The target was a bacterial HipA N-terminal subdomain 1 domain-containing protein.

Target sequence: MPNSSHALKSAGLSLASRNKRKADVFYQGLPAGVLEETDGGYKFTYNSDYLKTGKPISLSLPMQTEPFESTVLFPFFSGINSEGWYRDIICATKKIDPSDDFGILLVTGENTIGAVTVRGRGMQ

Starting minibinder sequence: MTEEEKKQKIAFYLYSKIIYYIDNTVNFSSDLVEKGISKEDIKKVKFNAKKALYFLKRFIKFLEKN

Backbone model:
């Protein structure tokens, strides 16, 4: 009871600054960039060394030095996520909100069939 | 959830899958060209290309209804 409403306001400021989740993105094992939550949604930034390869991780995310920004998880990354019954099991087992595509990606993104893998920084 | 929100979620889902499988198809095709033809890479390209076609067909039908 004592930590419900007033602690939320103080914790909310602290949580907003601490709970922005980040992930390292790899193309066939090479560190390609960083995917992270922002106040406005999400940001993806190619690593400067990776830009030298000339191989974008997705046709929808062309090579550029400037970060990409979006209010929703970039479609490419949403497309990596499992679907159907397996997605449901992951959400139930890991206690992930089914609408939290990024949270699902952080748990499952290292084990994908594609060239791009995703490794979360820190614990969810 | 409104009908507009449901349509948007379906569109986002279909588009996301299209992008993912097209990218996989391109990436594994690049491996064939750069690293030589292998049976494993042929299988990966075929699988992802067929998945991309499947979701493209679904997306076309979705667009025709809306």
């Amino acid at each position: 009871m004592p930590n419900s409403s007033h602690a939320l306001k103080s914790a909310g400021l602290s949580l907003a600054s601490r709970n922005k989740r980040k992930a390292d993105v790899f193309y066939q094992g090479l560190p390609a960039g960083v995917l992270e939550e922002t106040d406005g949604g999400y940001k993806f930034t190619y690593n400067s060394d990776y830009l030298k390869t000339g191989k974008p991780i997705s046709l929808s995310l062309p090579m550029q030095t400037e970060p990409f920004e979006s209010t929703v998880l970039f479609p490419f990354f949403s497309g990596i996520n499992s679907e159907g019954w397996y997605r449901d099991i992951i959400c139930a087992t890991k206690k992930i909100d089914p609408s939290d595509d990024f949270g699902i990606l952080l748990v499952t993104g290292e084990n994908t069939i594609g060239a791009v893998t995703v490794r979360g920084r820190g614990m969810q | 959830m409104t009908e507009e929100e449901k349509k948007q979620k379906i569109a986002f889902y279909l588009y996301s899958k299209i992008i993912y499988y097209i990218d996989n198809t391109v990436n594994f095709s690049s491996d064939l060209v750069e690293k030589g033809i292998s049976k494993e890479d042929i299988k990966k390209v075929k699988f992802n290309a067929k998945k991309a076609l499947y979701f493209l067909k679904r997306f076309i039908k979705f667009l025709e209804k809306n």

All structures and binding outcomes here were computed, and none was measured in an experiment.

The first step made the substitution N24E in the binder's first helix, where the asparagine only grazed target I113, G114 and A115. Predicted binding was essentially unchanged from the parent sequence, meaning the best design so far, which was therefore kept. The glutamate lay against G114 and hydrogen-bonded to the A115 backbone. However, binder Y20 and F47 lost contacts with the same loop, perhaps cancelling the gain.

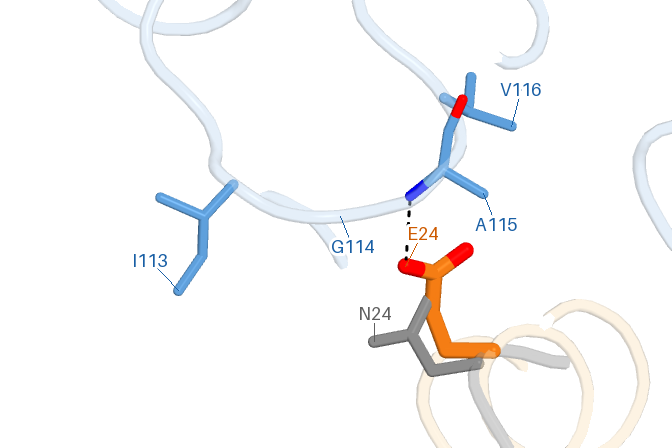
N24E beside target I113 to V116, with the old side chain in gray, the new one in orange and target residues in blue. These views use one predicted model apiece and draw its polar contacts as dashes; the description keeps to bonds found in a majority of the models.

Next, I22L altered a side chain that brushed target L59. The predicted effect was neutral, and the parent stayed. The leucine found no steady partner, suggesting that this position contributed little.

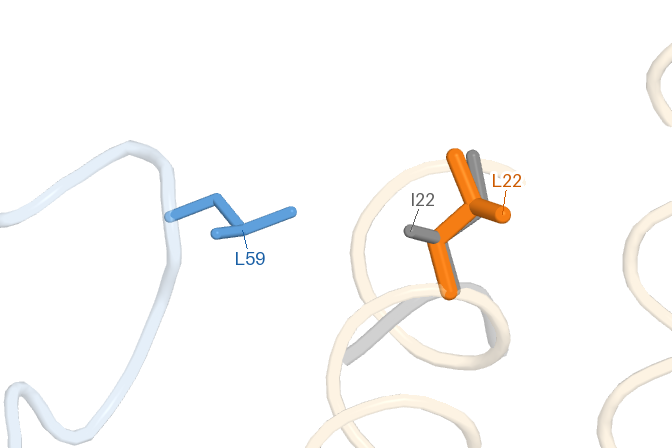
I22L and target L59.

K17N replaced a lysine that hydrogen-bonded to the backbone of target G79 and N81 and formed a salt bridge with E83. Predicted binding was weaker, so the substitution was dropped. The complex could not be modelled reliably, but a short, neutral asparagine probably lacked the reach and charge to serve those partners.

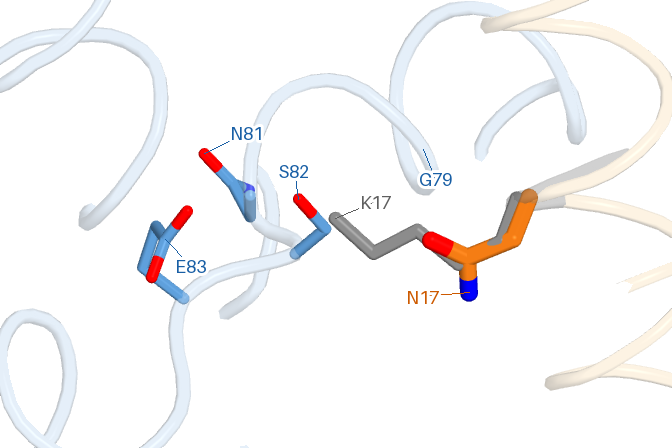
K17N with target G79, N81, S82 and E83.

The following step paired K17H, at that same lysine, with Y21Q, at a tyrosine in faint contact with target I113. The pair was predicted to diminish binding and was discarded. No dependable structure emerged. Losing the lysine was a plausible cause, given the previous step, although Y21Q may have contributed.

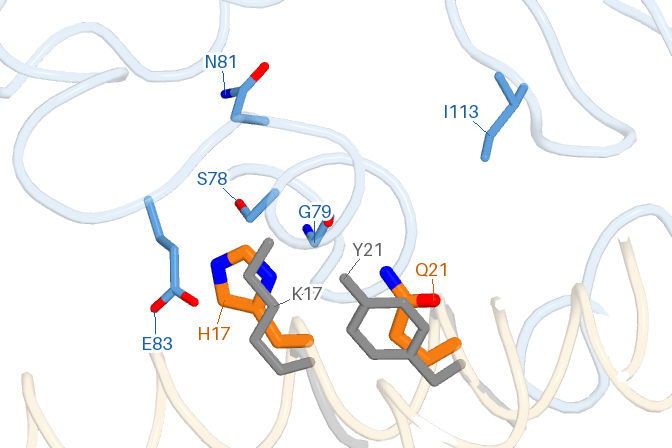
K17H and Y21Q with target S78, G79, N81, E83 and I113.

V26M lengthened a side chain that just reached target L59. Predicted binding was about the same, and valine was retained. The methionine's contact was equally slight, so its extra length apparently added nothing.

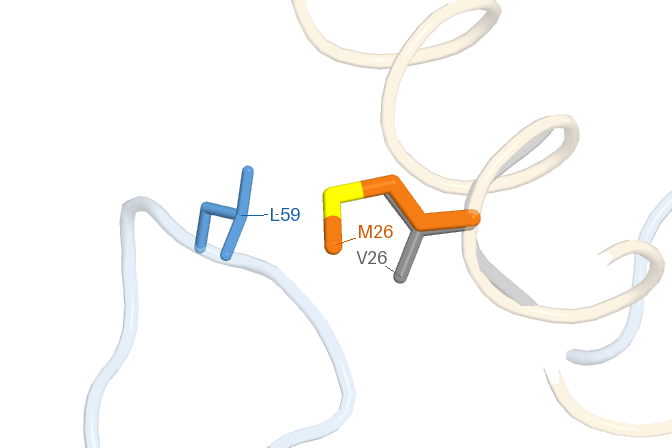
V26M and target L59.

D31E extended an aspartate that hydrogen-bonded to target Q28. This had no appreciable predicted effect and was not adopted. The glutamate made the same bond, suggesting some latitude in side-chain length.

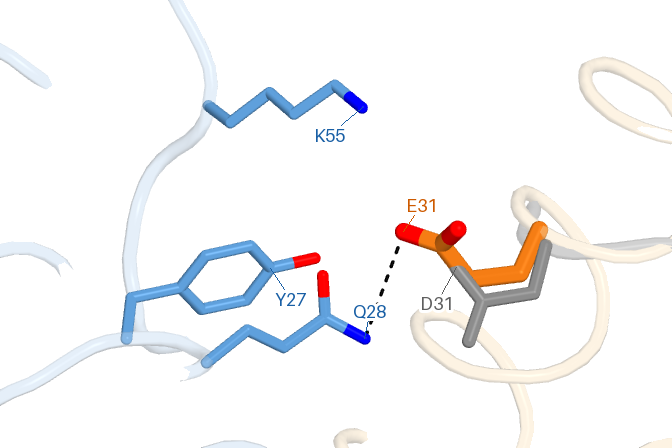
D31E with target Y27, Q28 and K55.

I19F and Y20I came together. Binder I19 rested on target F76, while Y20 covered F76, G79 and I80 and hydrogen-bonded to the G114 backbone. Predicted binding was far weaker, and both were rejected. With no trustworthy model of the complex, the cause remained uncertain: phenylalanine may have crowded the surface, or isoleucine may have left the tyrosine's space unfilled.

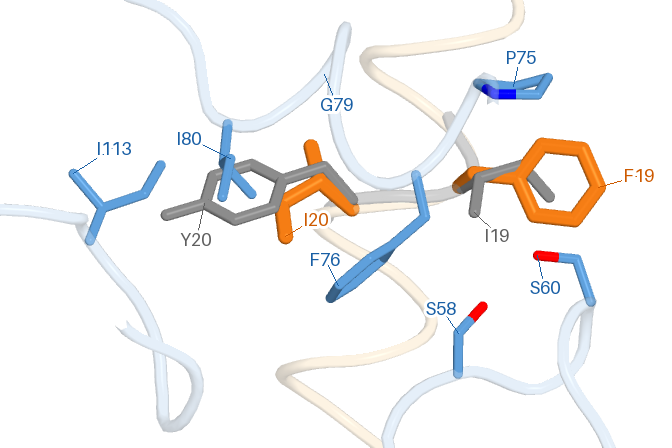
I19F and Y20I with target residues including P75, F76, G79 and I80.

N27H changed a binder asparagine that lay against target Y27 and A115. It was predicted to boost binding greatly, and this design became the parent sequence. The histidine kept those contacts, reached target I57 and hydrogen-bonded to its backbone. Binder N24 also gained a bond to the A115 backbone, while Y20 lost its bond to G114. The imidazole ring likely suited this site because it offered both a flat packing face and polar nitrogens.

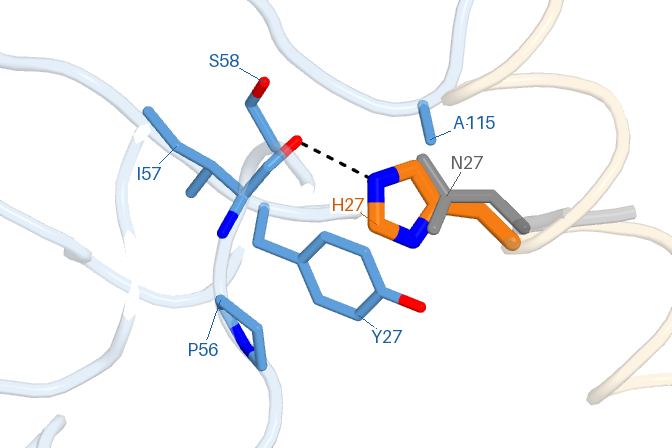
N27H with target Y27, P56, I57, S58 and A115.

Y20L was then combined with F47H. The tyrosine sat on target F76, G79 and I80, while F47, in the binder's second helix, now only skimmed I113. The predicted effect was strongly negative, and neither was kept. The leucine no longer reached F76, the new histidine had no lasting contact, and binder N24 and H27 lost their bonds to the target backbone. Removing the ring at position 20 was the likelier cause, though it was not isolated.

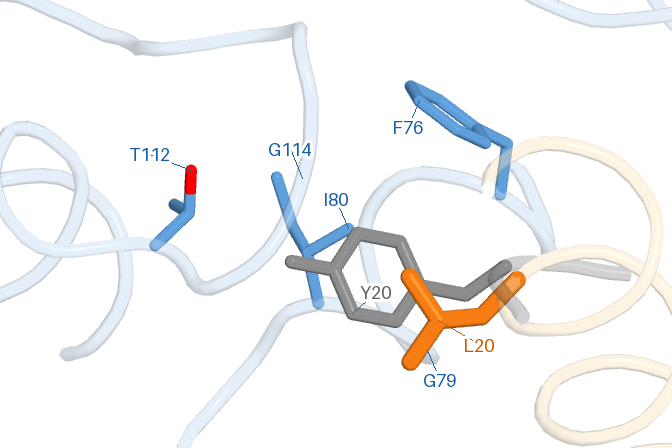
Y20L with target F76, G79, I80, T112 and G114.

S16V replaced a serine that nestled against target P75 and S78 and hydrogen-bonded to the P75 backbone. Predicted binding was sharply reduced, so serine stayed. The valine touched P75, S78 and G79 but could not make the bond, and binder F12 lost contact with P75. A small hydroxyl side chain seemed to fit this target helix better than a branched hydrocarbon.

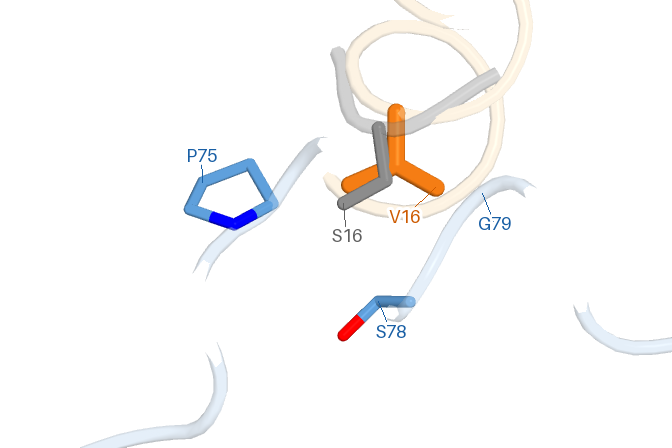
S16V with target P75, S78 and G79.

S16H put a polar ring in place of that same serine beside target P75 and S78. It was predicted to weaken binding severely and was set aside. No reliable arrangement of the complex was found. Together with the valine result, this suggested that the site had little room for anything larger than serine.

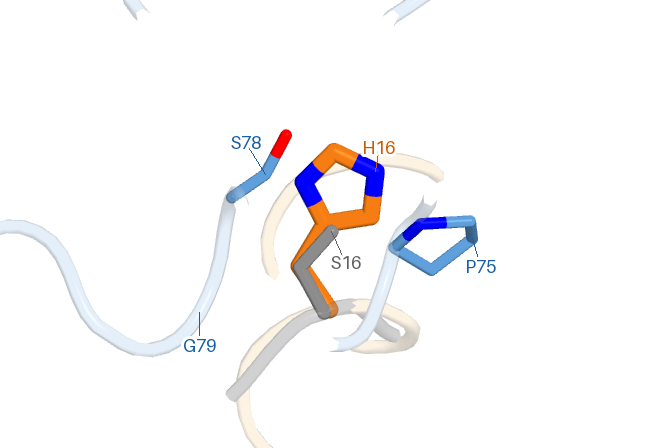
S16H with target P75, S78 and G79.

T25V altered a first-helix residue with no persistent target contact. Predicted binding hardly moved, and the parent stood. The valine was likewise out of contact. Binder K17 regained its salt bridge with target E83, which the current parent lacked, without evident benefit.

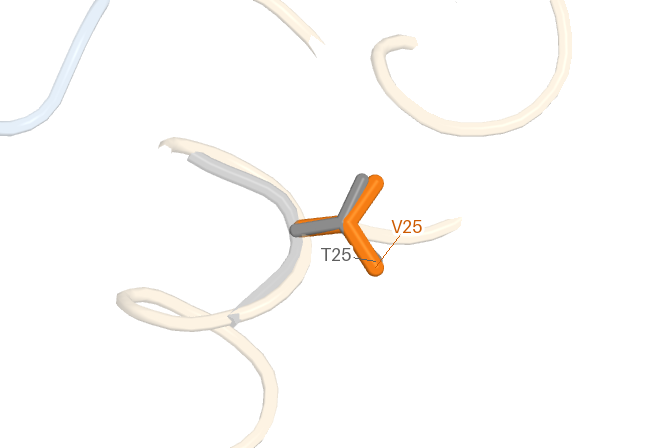
T25V, with no target residue close enough to be drawn.

The next step joined I22T, at the isoleucine brushing target L59, with F59Y, at a second-helix residue that had no steady target partner. Predicted binding was unchanged, and the pair was not carried forward. Neither new side chain engaged the target, which probably explained why the added hydroxyls mattered so little.

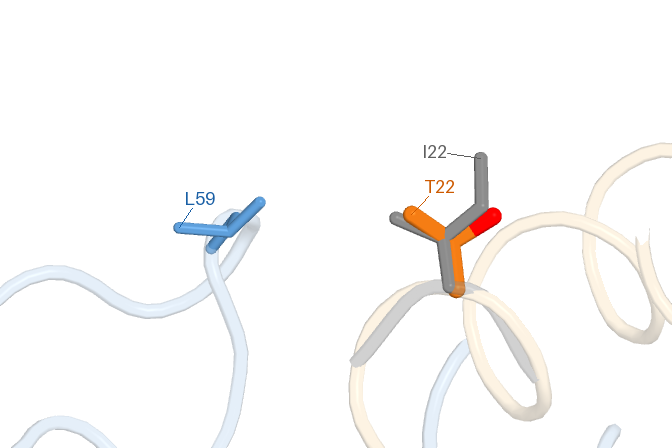
I22T and target L59.

F28M replaced a binder ring that lay over target G114 and A115. Predicted binding was much weaker, and phenylalanine was retained. The methionine only grazed I113 and G114, and binder N24 lost its bond to the A115 backbone. Glycine and alanine leave a loop's backbone exposed, and a flat, rigid ring probably covered it better than a flexible chain.

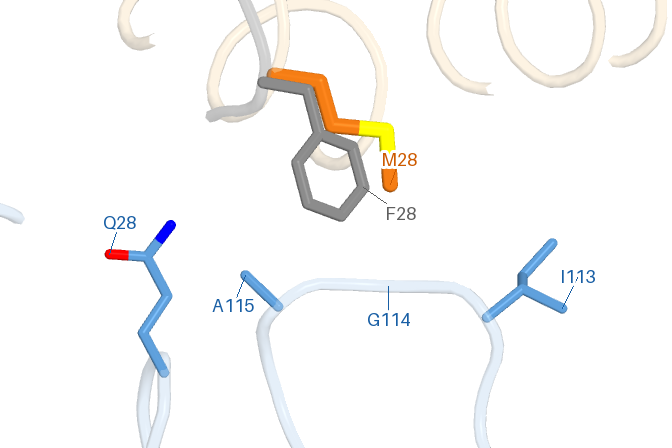
F28M with target Q28, I113, G114 and A115.

D31N removed the charge from the aspartate bonded to target Q28. The predicted effect was negligible, so the parent was kept. The asparagine preserved the hydrogen bond, implying that a negative charge was not needed here.

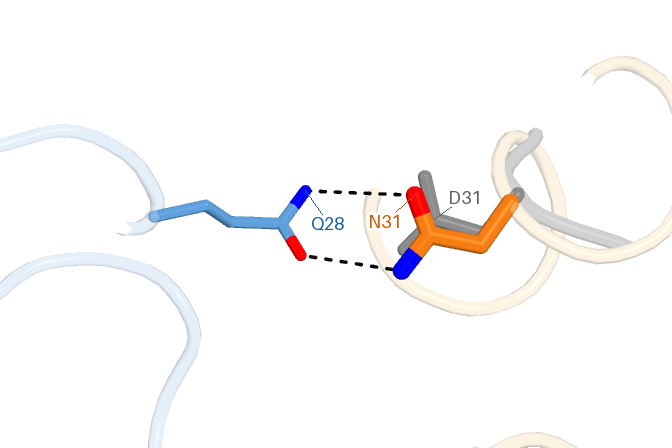
D31N and target Q28.

S30D added a charge where the binder's serine lightly touched target Y27 and K55. Predicted binding stayed about level, and the substitution was not taken up. The aspartate formed no stable contact, even with the lysine. Elsewhere, binder Y20 and Y21 gained contacts while S16 and N24 lost hydrogen bonds, possibly an even trade.

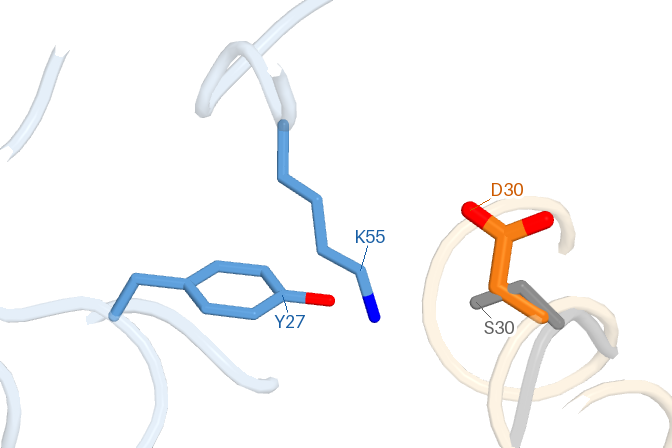
S30D with target Y27 and K55.

K17S and D31H changed both the lysine bonded to the backbone of target G79 and N81 and the aspartate bonded to Q28. Together they were predicted to diminish binding greatly, and both were dropped. The serine made only glancing contact with G79 and S82, as did the histidine with Q28. Binder Y13 also lost its bond to target E83, and H27 shifted its bonding from I57 to target Y27. The result fitted a need for lysine's reach, but D31H could have shared the blame.

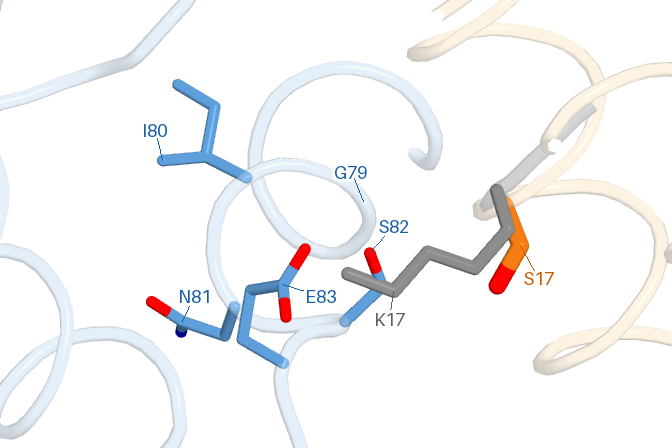
K17S with target G79 to E83.

F12Y was tried with D23T. Binder F12 rested against target V72, P75 and S78, while D23 contacted S58 and F76 and hydrogen-bonded to S58 and the L59 backbone. Predicted binding was improved, and the pair entered the parent sequence. The tyrosine gave up V72 but bonded to the L73 backbone. The threonine lost the bond to S58 while keeping the other contacts. Binder I19 spread onto target L59, S60 and P75, although N24 and H27 lost their bonds to A115 and I57. The tyrosine's hydroxyl or a closer fit beside the threonine may have helped, but their effects could not be separated.

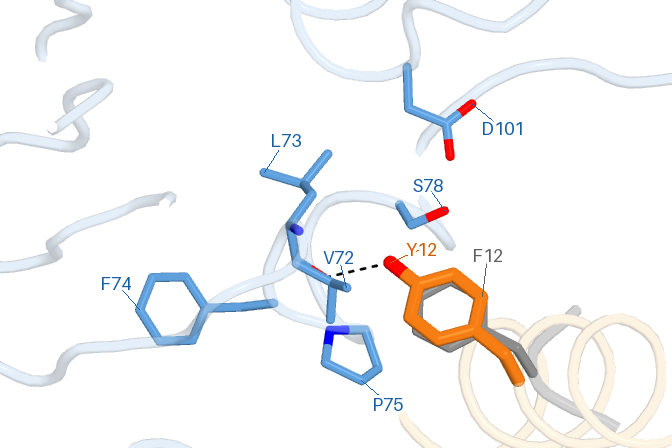
F12Y with target V72, L73, F74, P75, S78 and D101.

Y20W enlarged the ring that now touched target F76, G79, I80 and I113 and again bonded to the G114 backbone. The predicted effect was negative, and tyrosine was kept. The tryptophan reached T112 and G114 but lost the I113 contact and the hydrogen bond. Binder N24 and H27 recovered their bonds to A115 and I57, evidently without compensating. Tyrosine's particular shape and hydroxyl seemed to matter more than bulk.

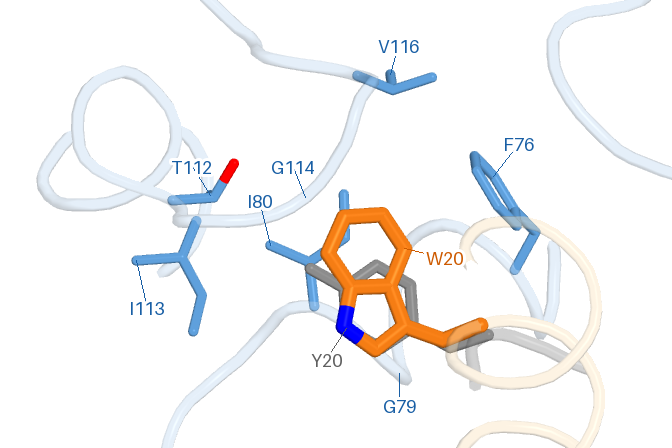
Y20W with target F76, G79, I80, T112, I113, G114 and V116.

The best design overall carried F12Y, D23T and N27H. Its predicted binding was far stronger than that of the starting design, and its interface was modelled with confidence.

Final sequence: MTEEEKKQKIAYYLYSKIIYYITNTVHFSSDLVEKGISKEDIKKVKFNAKKALYFLKRFIKFLEKN

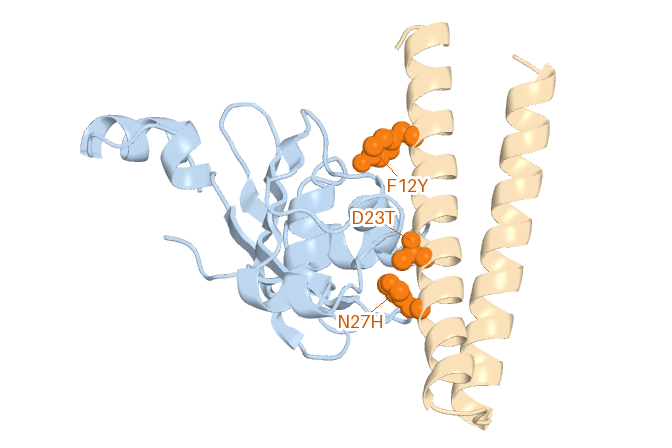
The final complex, with the target in pale blue, the binder in pale orange and the side chains that differ from the start as orange spheres.

Against this target, the predictions favored an interface carried by one face of the binder's first helix. Along the target helix spanning F76 to I80, they favored a small, hydrogen-bonding serine at binder position 16, a long lysine at 17 that reached the G79 and N81 backbone, and a tyrosine at 20 that bridged to the G114 loop. Further along, they favored phenylalanine at 28 over target G114 and A115, and histidine at 27 against target Y27, I57 and A115, bonded in the final model to the P56 backbone. Tyrosine at 12 and threonine at 23 were supported only as a pair, with the hydrophobic I19 between them covering target L59, S60, P75 and F76.

Position 31 accepted aspartate, glutamate or asparagine as a partner for target Q28, and the substitutions tried at 22, 24, 25, 26, 30 and 59 made little predicted difference. The changes to avoid, according to the predictions, were enlarging S16, shortening K17, exchanging Y20 for an aliphatic residue or a bulkier ring, and replacing the ring of F28 with a flexible chain.